Designing a minibinder for a Nudix hydrolase domain-containing protein from Tumebacillus

Target sequence: MKVINKIRAMNLAFLFNGDDVLMIHRGAHKKIWPNKWSGVGGNVETHEYQNLAESVLREIREETGITPEQVIDLSQRYLIFRQWDDELRQLYVYFGRTTTREIIQTDEGVLKWISRNEWLDLDLIPTNRVMIEHYLQHEQERTVFMSVHTDDDSSPNWIRMNN

Starting binder: KIFDINMTAEDIRQLLILSPGAYKIELPEEQRKALYKAQSDFVKAVKKADSPEAAKKAWSDFKSSFRSLYSNYEQLLAERERRR

Computed backbone of the complex, before any changes:
Amino acid sequence: MKVINKIRAMNLAFLFNGDDVLMIHRGAHKKIWPNKWSGVGGNVETHEYQNLAESVLREIREETGITPEQVIDLSQRYLIFRQWDDELRQLYVYFGRTTTREIIQTDEGVLKWISRNEWLDLDLIPTNRVMIEHYLQHEQERTVFMSVHTDDDSSPNWIRMNN
Amino acid sequence: KIFDINMTAEDIRQLLILSPGAYKIELPEEQRKALYKAQSDFVKAVKKADSPEAAKKAWSDFKSSFRSLYSNYEQLLAERERRR
Repeated sequence: MKVINKIRAMNLAFLFNGDDVLMIHRGAHKKIWPNKWSGVGGNVETHEYQNLAESVLREIREETGITPEQVIDLSQRYLIFRQWDDELRQLYVYFGRTTTREIIQTDEGVLKWISRNEWLDLDLIPTNRVMIEHYLQHEQERTVFMSVHTDDDSSPNWIRMNN
Repeated sequence: KIFDINMTAEDIRQLLILSPGAYKIELPEEQRKALYKAQSDFVKAVKKADSPEAAKKAWSDFKSSFRSLYSNYEQLLAERERRR
């Protein structure tokens, strides 16, 4: 592994309405993972480290138009460390539900409601795929899971938080 | 594999506060470098872990590192607040 020279805190959210999950099909112009599918998310901004849930809600609103009042049961389910090259990303992953399916498209990519039965059929960003596979097998567990990923790691070790 | 580790909400909060961009005051350069090394070592150890004992050691070593840095950060922040 290369020496880490950069650390970045990021959020990721998966929002359900019924049995459908809101996903972004990333545009072909994106520098990283063009044309792949991911949840909603972005960088944690300087003033948001004291309340990551608010950071996630800001990203949700900016990328989808769904307001904080329309998001319910939002909670962190994963913490993922991902490294490639000299950058370590700390990915704080939230799951929740929405009271609406109304969305506003942006130039970030194309938003679609995807059936959970077709979720793994998407061409997913690798980190998302590995985590979604784990989530579907451990959905009933309310604890936070932690793992370390590389882009080619399909079977990471998972750490379950015991309070 | 799934390893059970005693990781508390307070442990995660302390790590978050030490994340880049979270600082209310800047950490000294040597302490920032120590945090980067500790995270790199933790990542390597978790990836290689083949037993619960190895995973617990990786976490224990990482926790010891960031708790020390967090205690120093708290002291520096408290000193700044007293001067106001």

All structures and effects on binding described here are computational predictions, not measurements.

How does the starting binder respond to F3E/L16A? Predicted binding is reduced. In the starting design, strand residue F3 lies against the target's N157, and first-helix residue L16 against the target's L52 and Y92. The candidate cannot be placed reliably on the target. Both swaps remove hydrophobic surface, so either could be responsible.

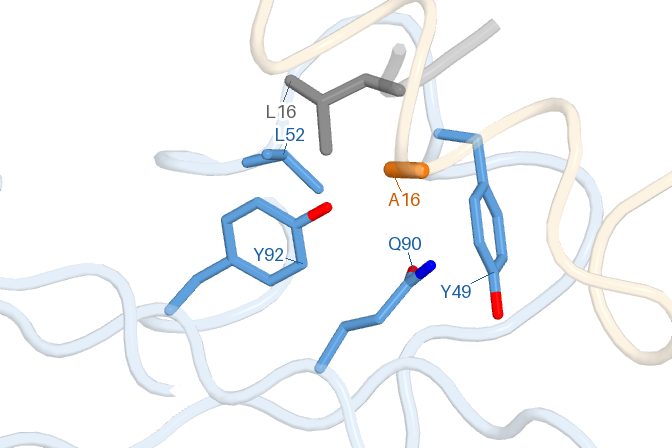
L16A is shown near the target's Y49, L52, Q90 and Y92, with the old side chain gray, the new one orange and target residues blue. Each close-up shows one of several predicted models, with close polar atoms joined by dashes; the text goes by what most predictions agree on, which may be fewer bonds.

What does P20L do? It comes out far ahead in the prediction and becomes the template, the design on which further swaps are made. The proline, in the first helix, touches the target's I7, whereas leucine settles against the target loop bearing V44, T46 and Y49. Binder residues I17 and K24 also gain contact with this loop. Leucine probably helps both by covering more surface and by suiting a helix better.

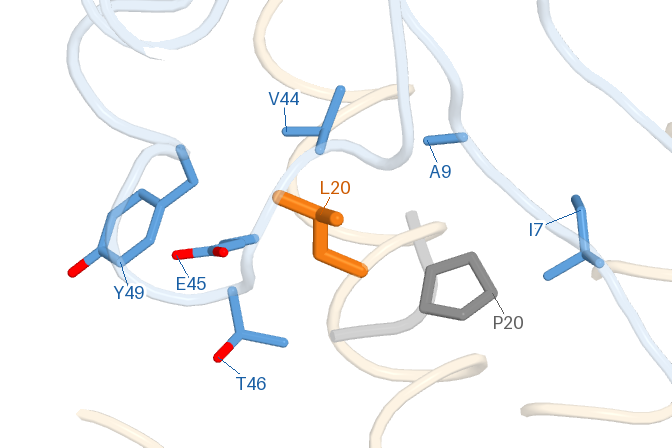
P20L is shown with the target's I7, V44, T46 and Y49.

What happens with D4G/L35I/F62W? The candidate falls behind in the prediction, and the template stays. Glycine gives up the salt bridge between the binder's strand and the target's R160. In the second and third helices, positions 35 and 62 lose their hold on the target's I7 and F81, respectively. Any of these losses could matter.

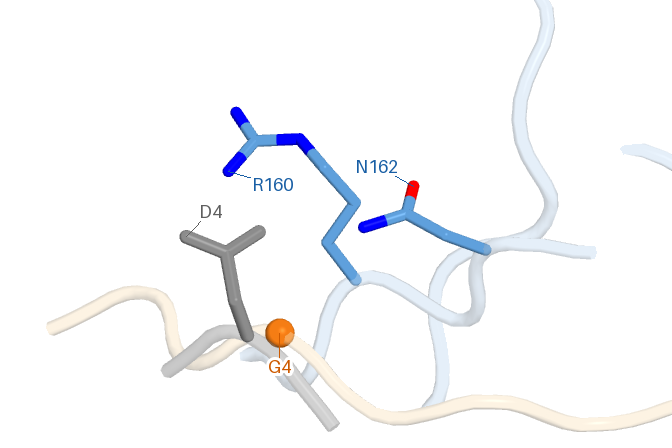
D4G is shown with the target's R160 and N162.

How does I5V/Y36L fare? Predicted binding is improved, making this the new template. Valine preserves the strand's contact with the target's I159 and its backbone hydrogen bonds to R160 and N162. In the second helix, leucine stays against the target's N5, K6 and I7 but leaves I4, while the binder's V43 gains the target's F81. Smaller side chains may let the binder seat more comfortably, though neither swap can be credited alone.

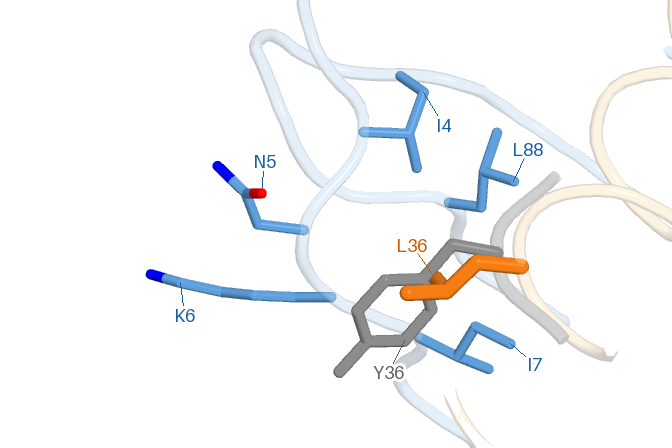
Y36L is shown with the target's I4, N5, K6 and I7.

What comes of R13F/K24Y in the first helix? Predicted binding is sharply reduced, and the pair is dropped. Neither side chain at position 13 makes lasting contact with the target. K24 rests on the target's T46, but tyrosine only grazes the target's N5, which suggests that the binder has shifted.

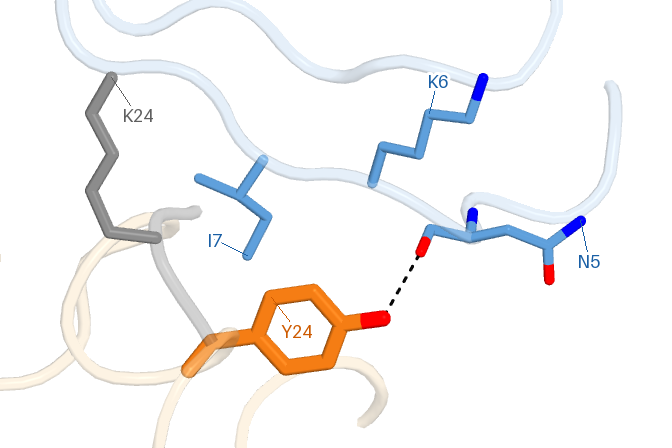
K24Y is shown near the target's N5, K6 and I7, with the old binder overlaid on the new pose.

Does N6T make a difference? Predicted binding is essentially unchanged, so the template keeps asparagine. Both side chains on this binder strand only brush the target's tail around N162. Backbone bonding to that residue increases nearby and the binder's V43 loses the target's F81, with no clear net effect.

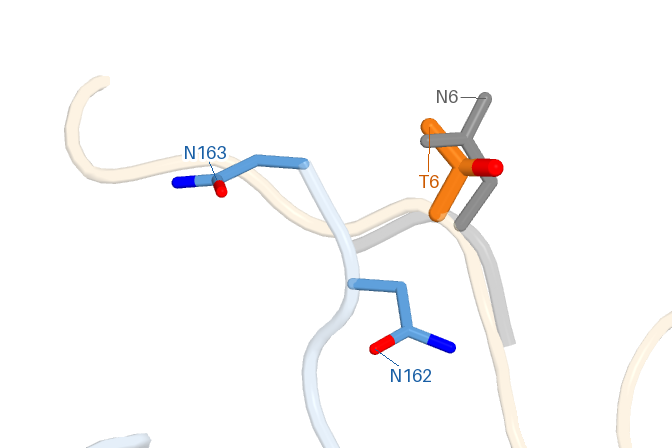
N6T is shown with the target's N162 and N163.

What is the effect of M7A/K24Y/K47L? This candidate comes out ahead in the prediction and takes over as the template. In the loop after the binder's strand, alanine gives up the target's M146, keeps M161 and adds a backbone hydrogen bond with N162. Y24 now lies on the target's E45 and T46 and hydrogen-bonds to the backbone of V44. L47, in the second helix, reaches the target's T150 as well as V148. The gain belongs to the set, and it shows that K24Y can fare very differently in different company.

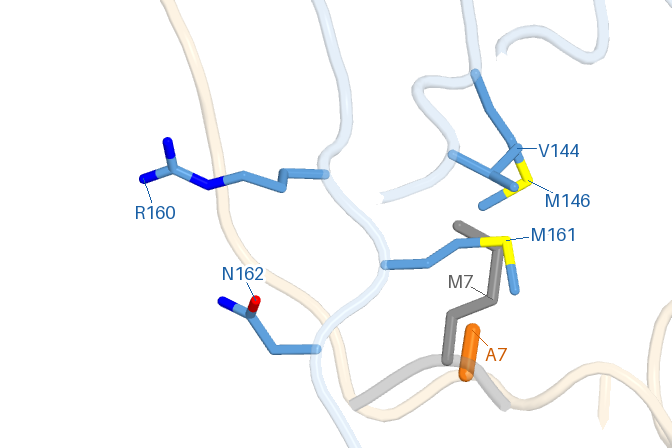
M7A is shown with the target's M146, M161 and N162.

How does F42T in the second helix turn out? It lands far behind in the prediction and is not kept. The binder's F42 rests against the target's F81, and with threonine no dependable pose emerges. A small polar side chain probably cannot replace the ring, which may also support the binder's own fold.

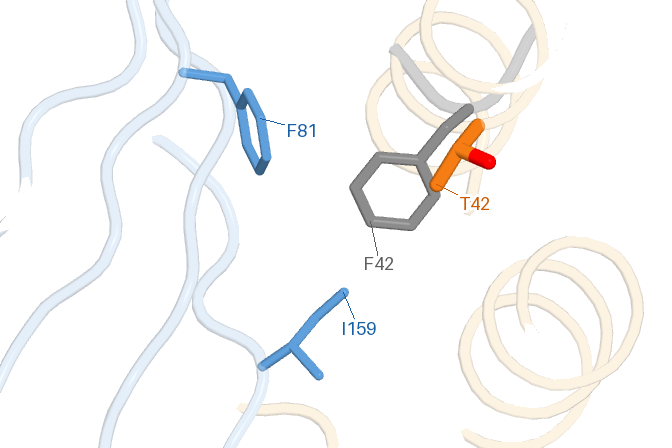
F42T is shown with the target's F81 and I159.

What about F3L? Predicted binding is greatly reduced, so F3 stays. Leucine still touches the target's N157 and keeps the backbone hydrogen bonds to W158 and R160, so the contacts do not explain the drop. The flat aromatic ring may supply something that hydrophobicity alone does not.

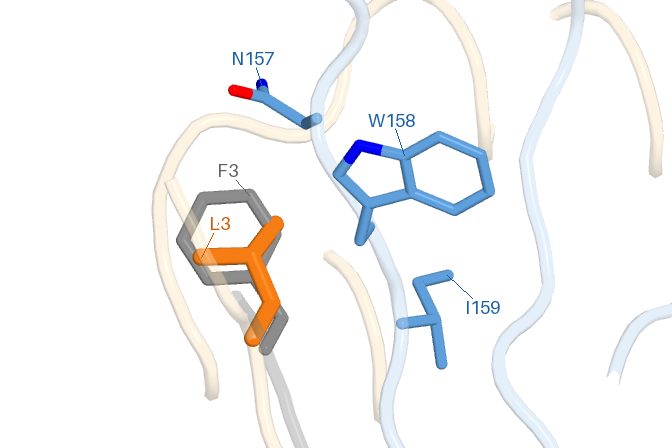
F3L is shown with the target's N157, W158 and I159.

Where does V5I/E26Q/V43I land? It ends up well behind the template in the prediction. The binder's I5 lacks the backbone bond to the target's N162, although isoleucine made it in the starting design. Loop position 26 hardly touches the target either way, and I43 adds the target's F81. Elsewhere, the binder's Y23 and Y24 lose their hydrogen bonds to the target's R8 and V44. Extra bulk may displace the binder, but the responsible swap is uncertain.

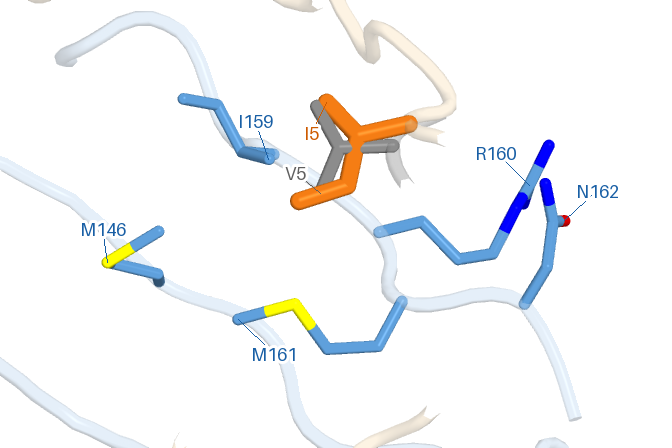
V5I is shown with the target's I159, R160 and N162.

And V5T on its own? Predicted binding is reduced, and valine remains. Threonine has a similar shape, keeps the strand contacts and even adds a hydrogen bond to the backbone of the target's R160. A likely explanation is that a hydroxyl suits the spot beside the target's hydrophobic I159 less well than a methyl group.

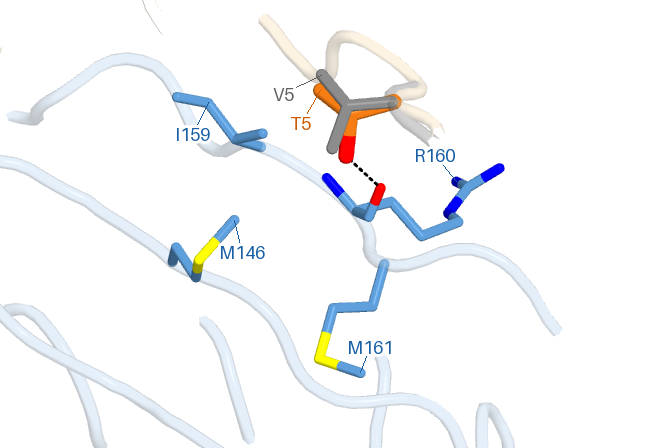
V5T is shown with the target's M146, I159 and R160.

What follows from I17V/L20V/Y24H, all in the first helix? The prediction puts it behind the template. The valines touch the same target loop residues as their predecessors. Histidine keeps the bond to the target's V44 and adds one to T46, but loses E45. The smaller side chains may cover the loop less fully, and valine is also less suited to a helix.

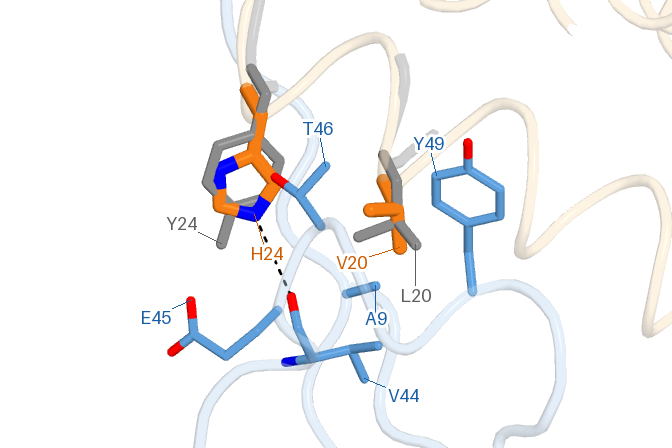
L20V and Y24H are shown with the target's V44, E45, T46 and Y49.

How does F3Y/R13F compare? Predicted binding is about the same, and the template stands. Tyrosine preserves the contacts of the binder's F3, consistent with a preference for an aromatic ring there. F13 touches the target's Q50, where arginine only skimmed Y49, without evident benefit. R13F is therefore not always accompanied by a predicted loss.

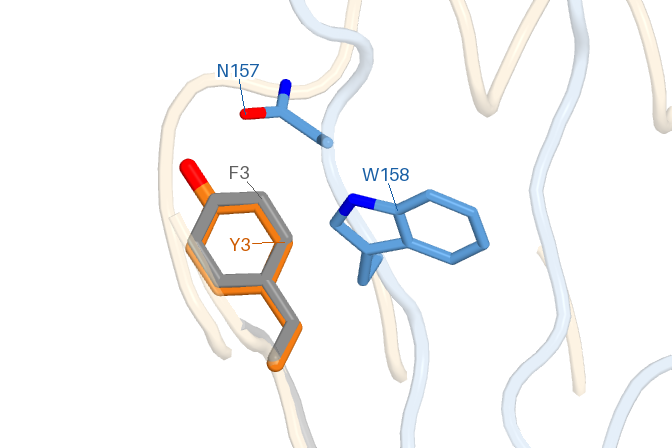
F3Y is shown with the target's N157 and W158.

Does I25G matter? The candidate comes out roughly level in the prediction and is not adopted. This binder loop position makes no persistent target contact with either residue, which probably explains the tolerance.

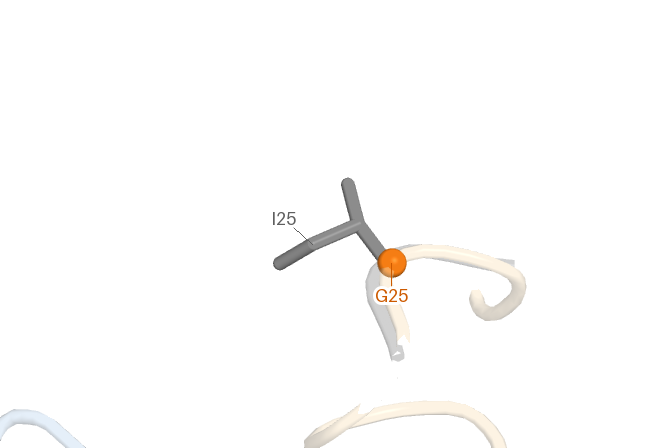
I25G is shown with no target residue close enough to draw.

What does N6E/Y24W bring? Predicted binding is reduced, leaving the template in place. The binder's E6 remains at the fringe, near the target's N162. Tryptophan keeps the target's T46 but loses E45 and the hydrogen bond to V44. That loss is a plausible cause, although the new charge at position 6 is not tested separately.

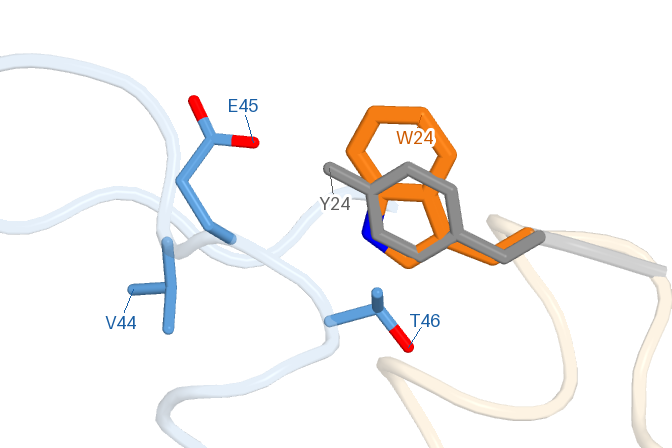
Y24W is shown with the target's V44, E45 and T46.

How does F3Q/L36I perform? It trails the template in the prediction. Glutamine maintains the binder's strand pairing but no longer rests on the target's N157. Isoleucine trades the target's K6 for I4 while keeping N5 and I7. Losing the ring fits the other results at position 3, but the helix swap may contribute.

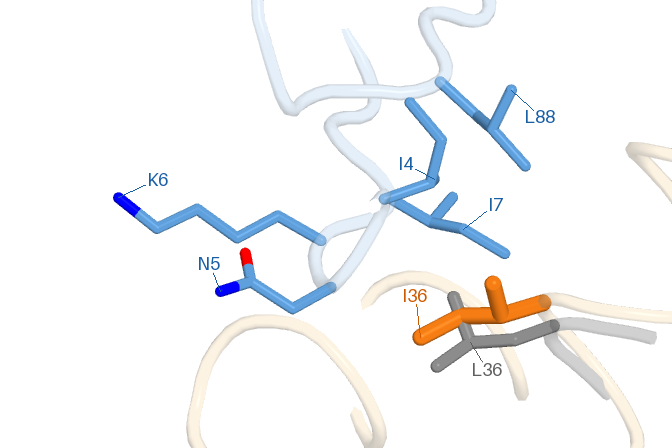
L36I is shown with the target's I4, N5, K6 and I7.

What results from K1G/L36S? Predicted binding is reduced, and neither swap is kept. Glycine retains the backbone bond to the target's W158, which needs no side chain. Serine, however, only skims the target's I4, I7 and L88, and the binder's Y23 and Y24 lose their hydrogen bonds to the target. Serine is probably too small and polar to stand in for leucine, though K1G may share the blame.

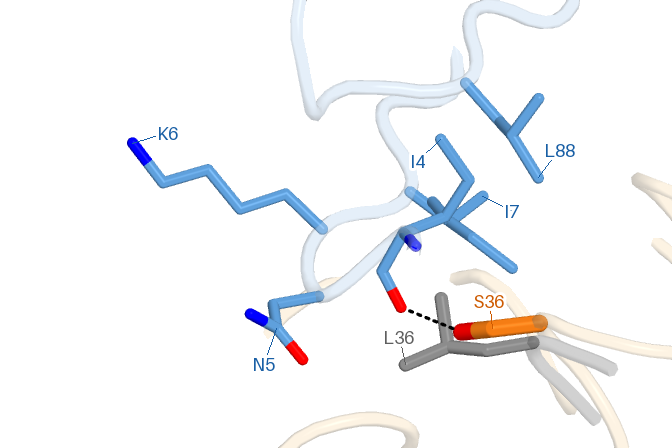
L36S is shown with the target's I4, I7 and L88.

The best design overall carries I5V/M7A/P20L/K24Y/Y36L/K47L. It comes out far ahead of the start in the prediction, with a confidently modelled interface.

Final binder: KIFDVNATAEDIRQLLILSLGAYYIELPEEQRKALLKAQSDFVKAVLKADSPEAAKKAWSDFKSSFRSLYSNYEQLLAERERRR

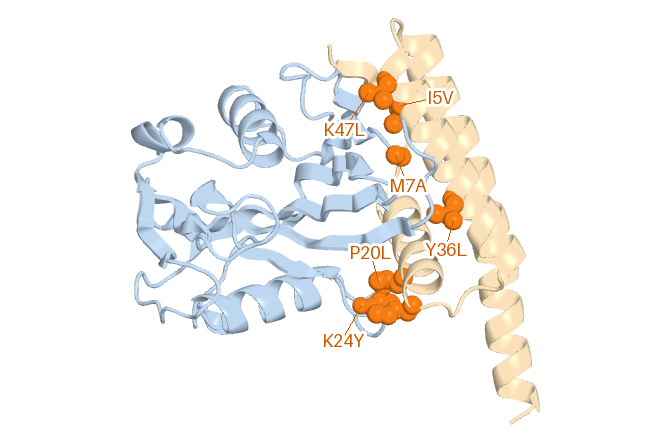
The final complex is shown with the target pale blue, the binder pale orange and side chains that differ from the start as orange spheres.

The predictions favor a binder strand that pairs with the target from W158 to N162. They prefer an aromatic ring at binder position 3 and valine over threonine at 5. The best design also keeps D4 for its salt bridge to the target's R160 and has a small alanine at 7, though neither is tested alone.

In the binder's first helix, the clearest predicted gain is leucine at 20, against the target's V44, T46 and Y49. Evidence from combined swaps supports L16 against the target's L52 and Y92, and Y24 bonding to the backbone of the target's V44. In the second helix, the predictions strongly favor keeping F42 against the target's F81 and, less directly, leucines at 36 and 47 against the target's I7 and V148, respectively.

The predictions argue against shrinking these anchors or placing polar groups at hydrophobic contacts, even where a hydrogen bond is gained. Peripheral binder positions 6 and 25 tolerate the single swaps tried but show no predicted benefit from them.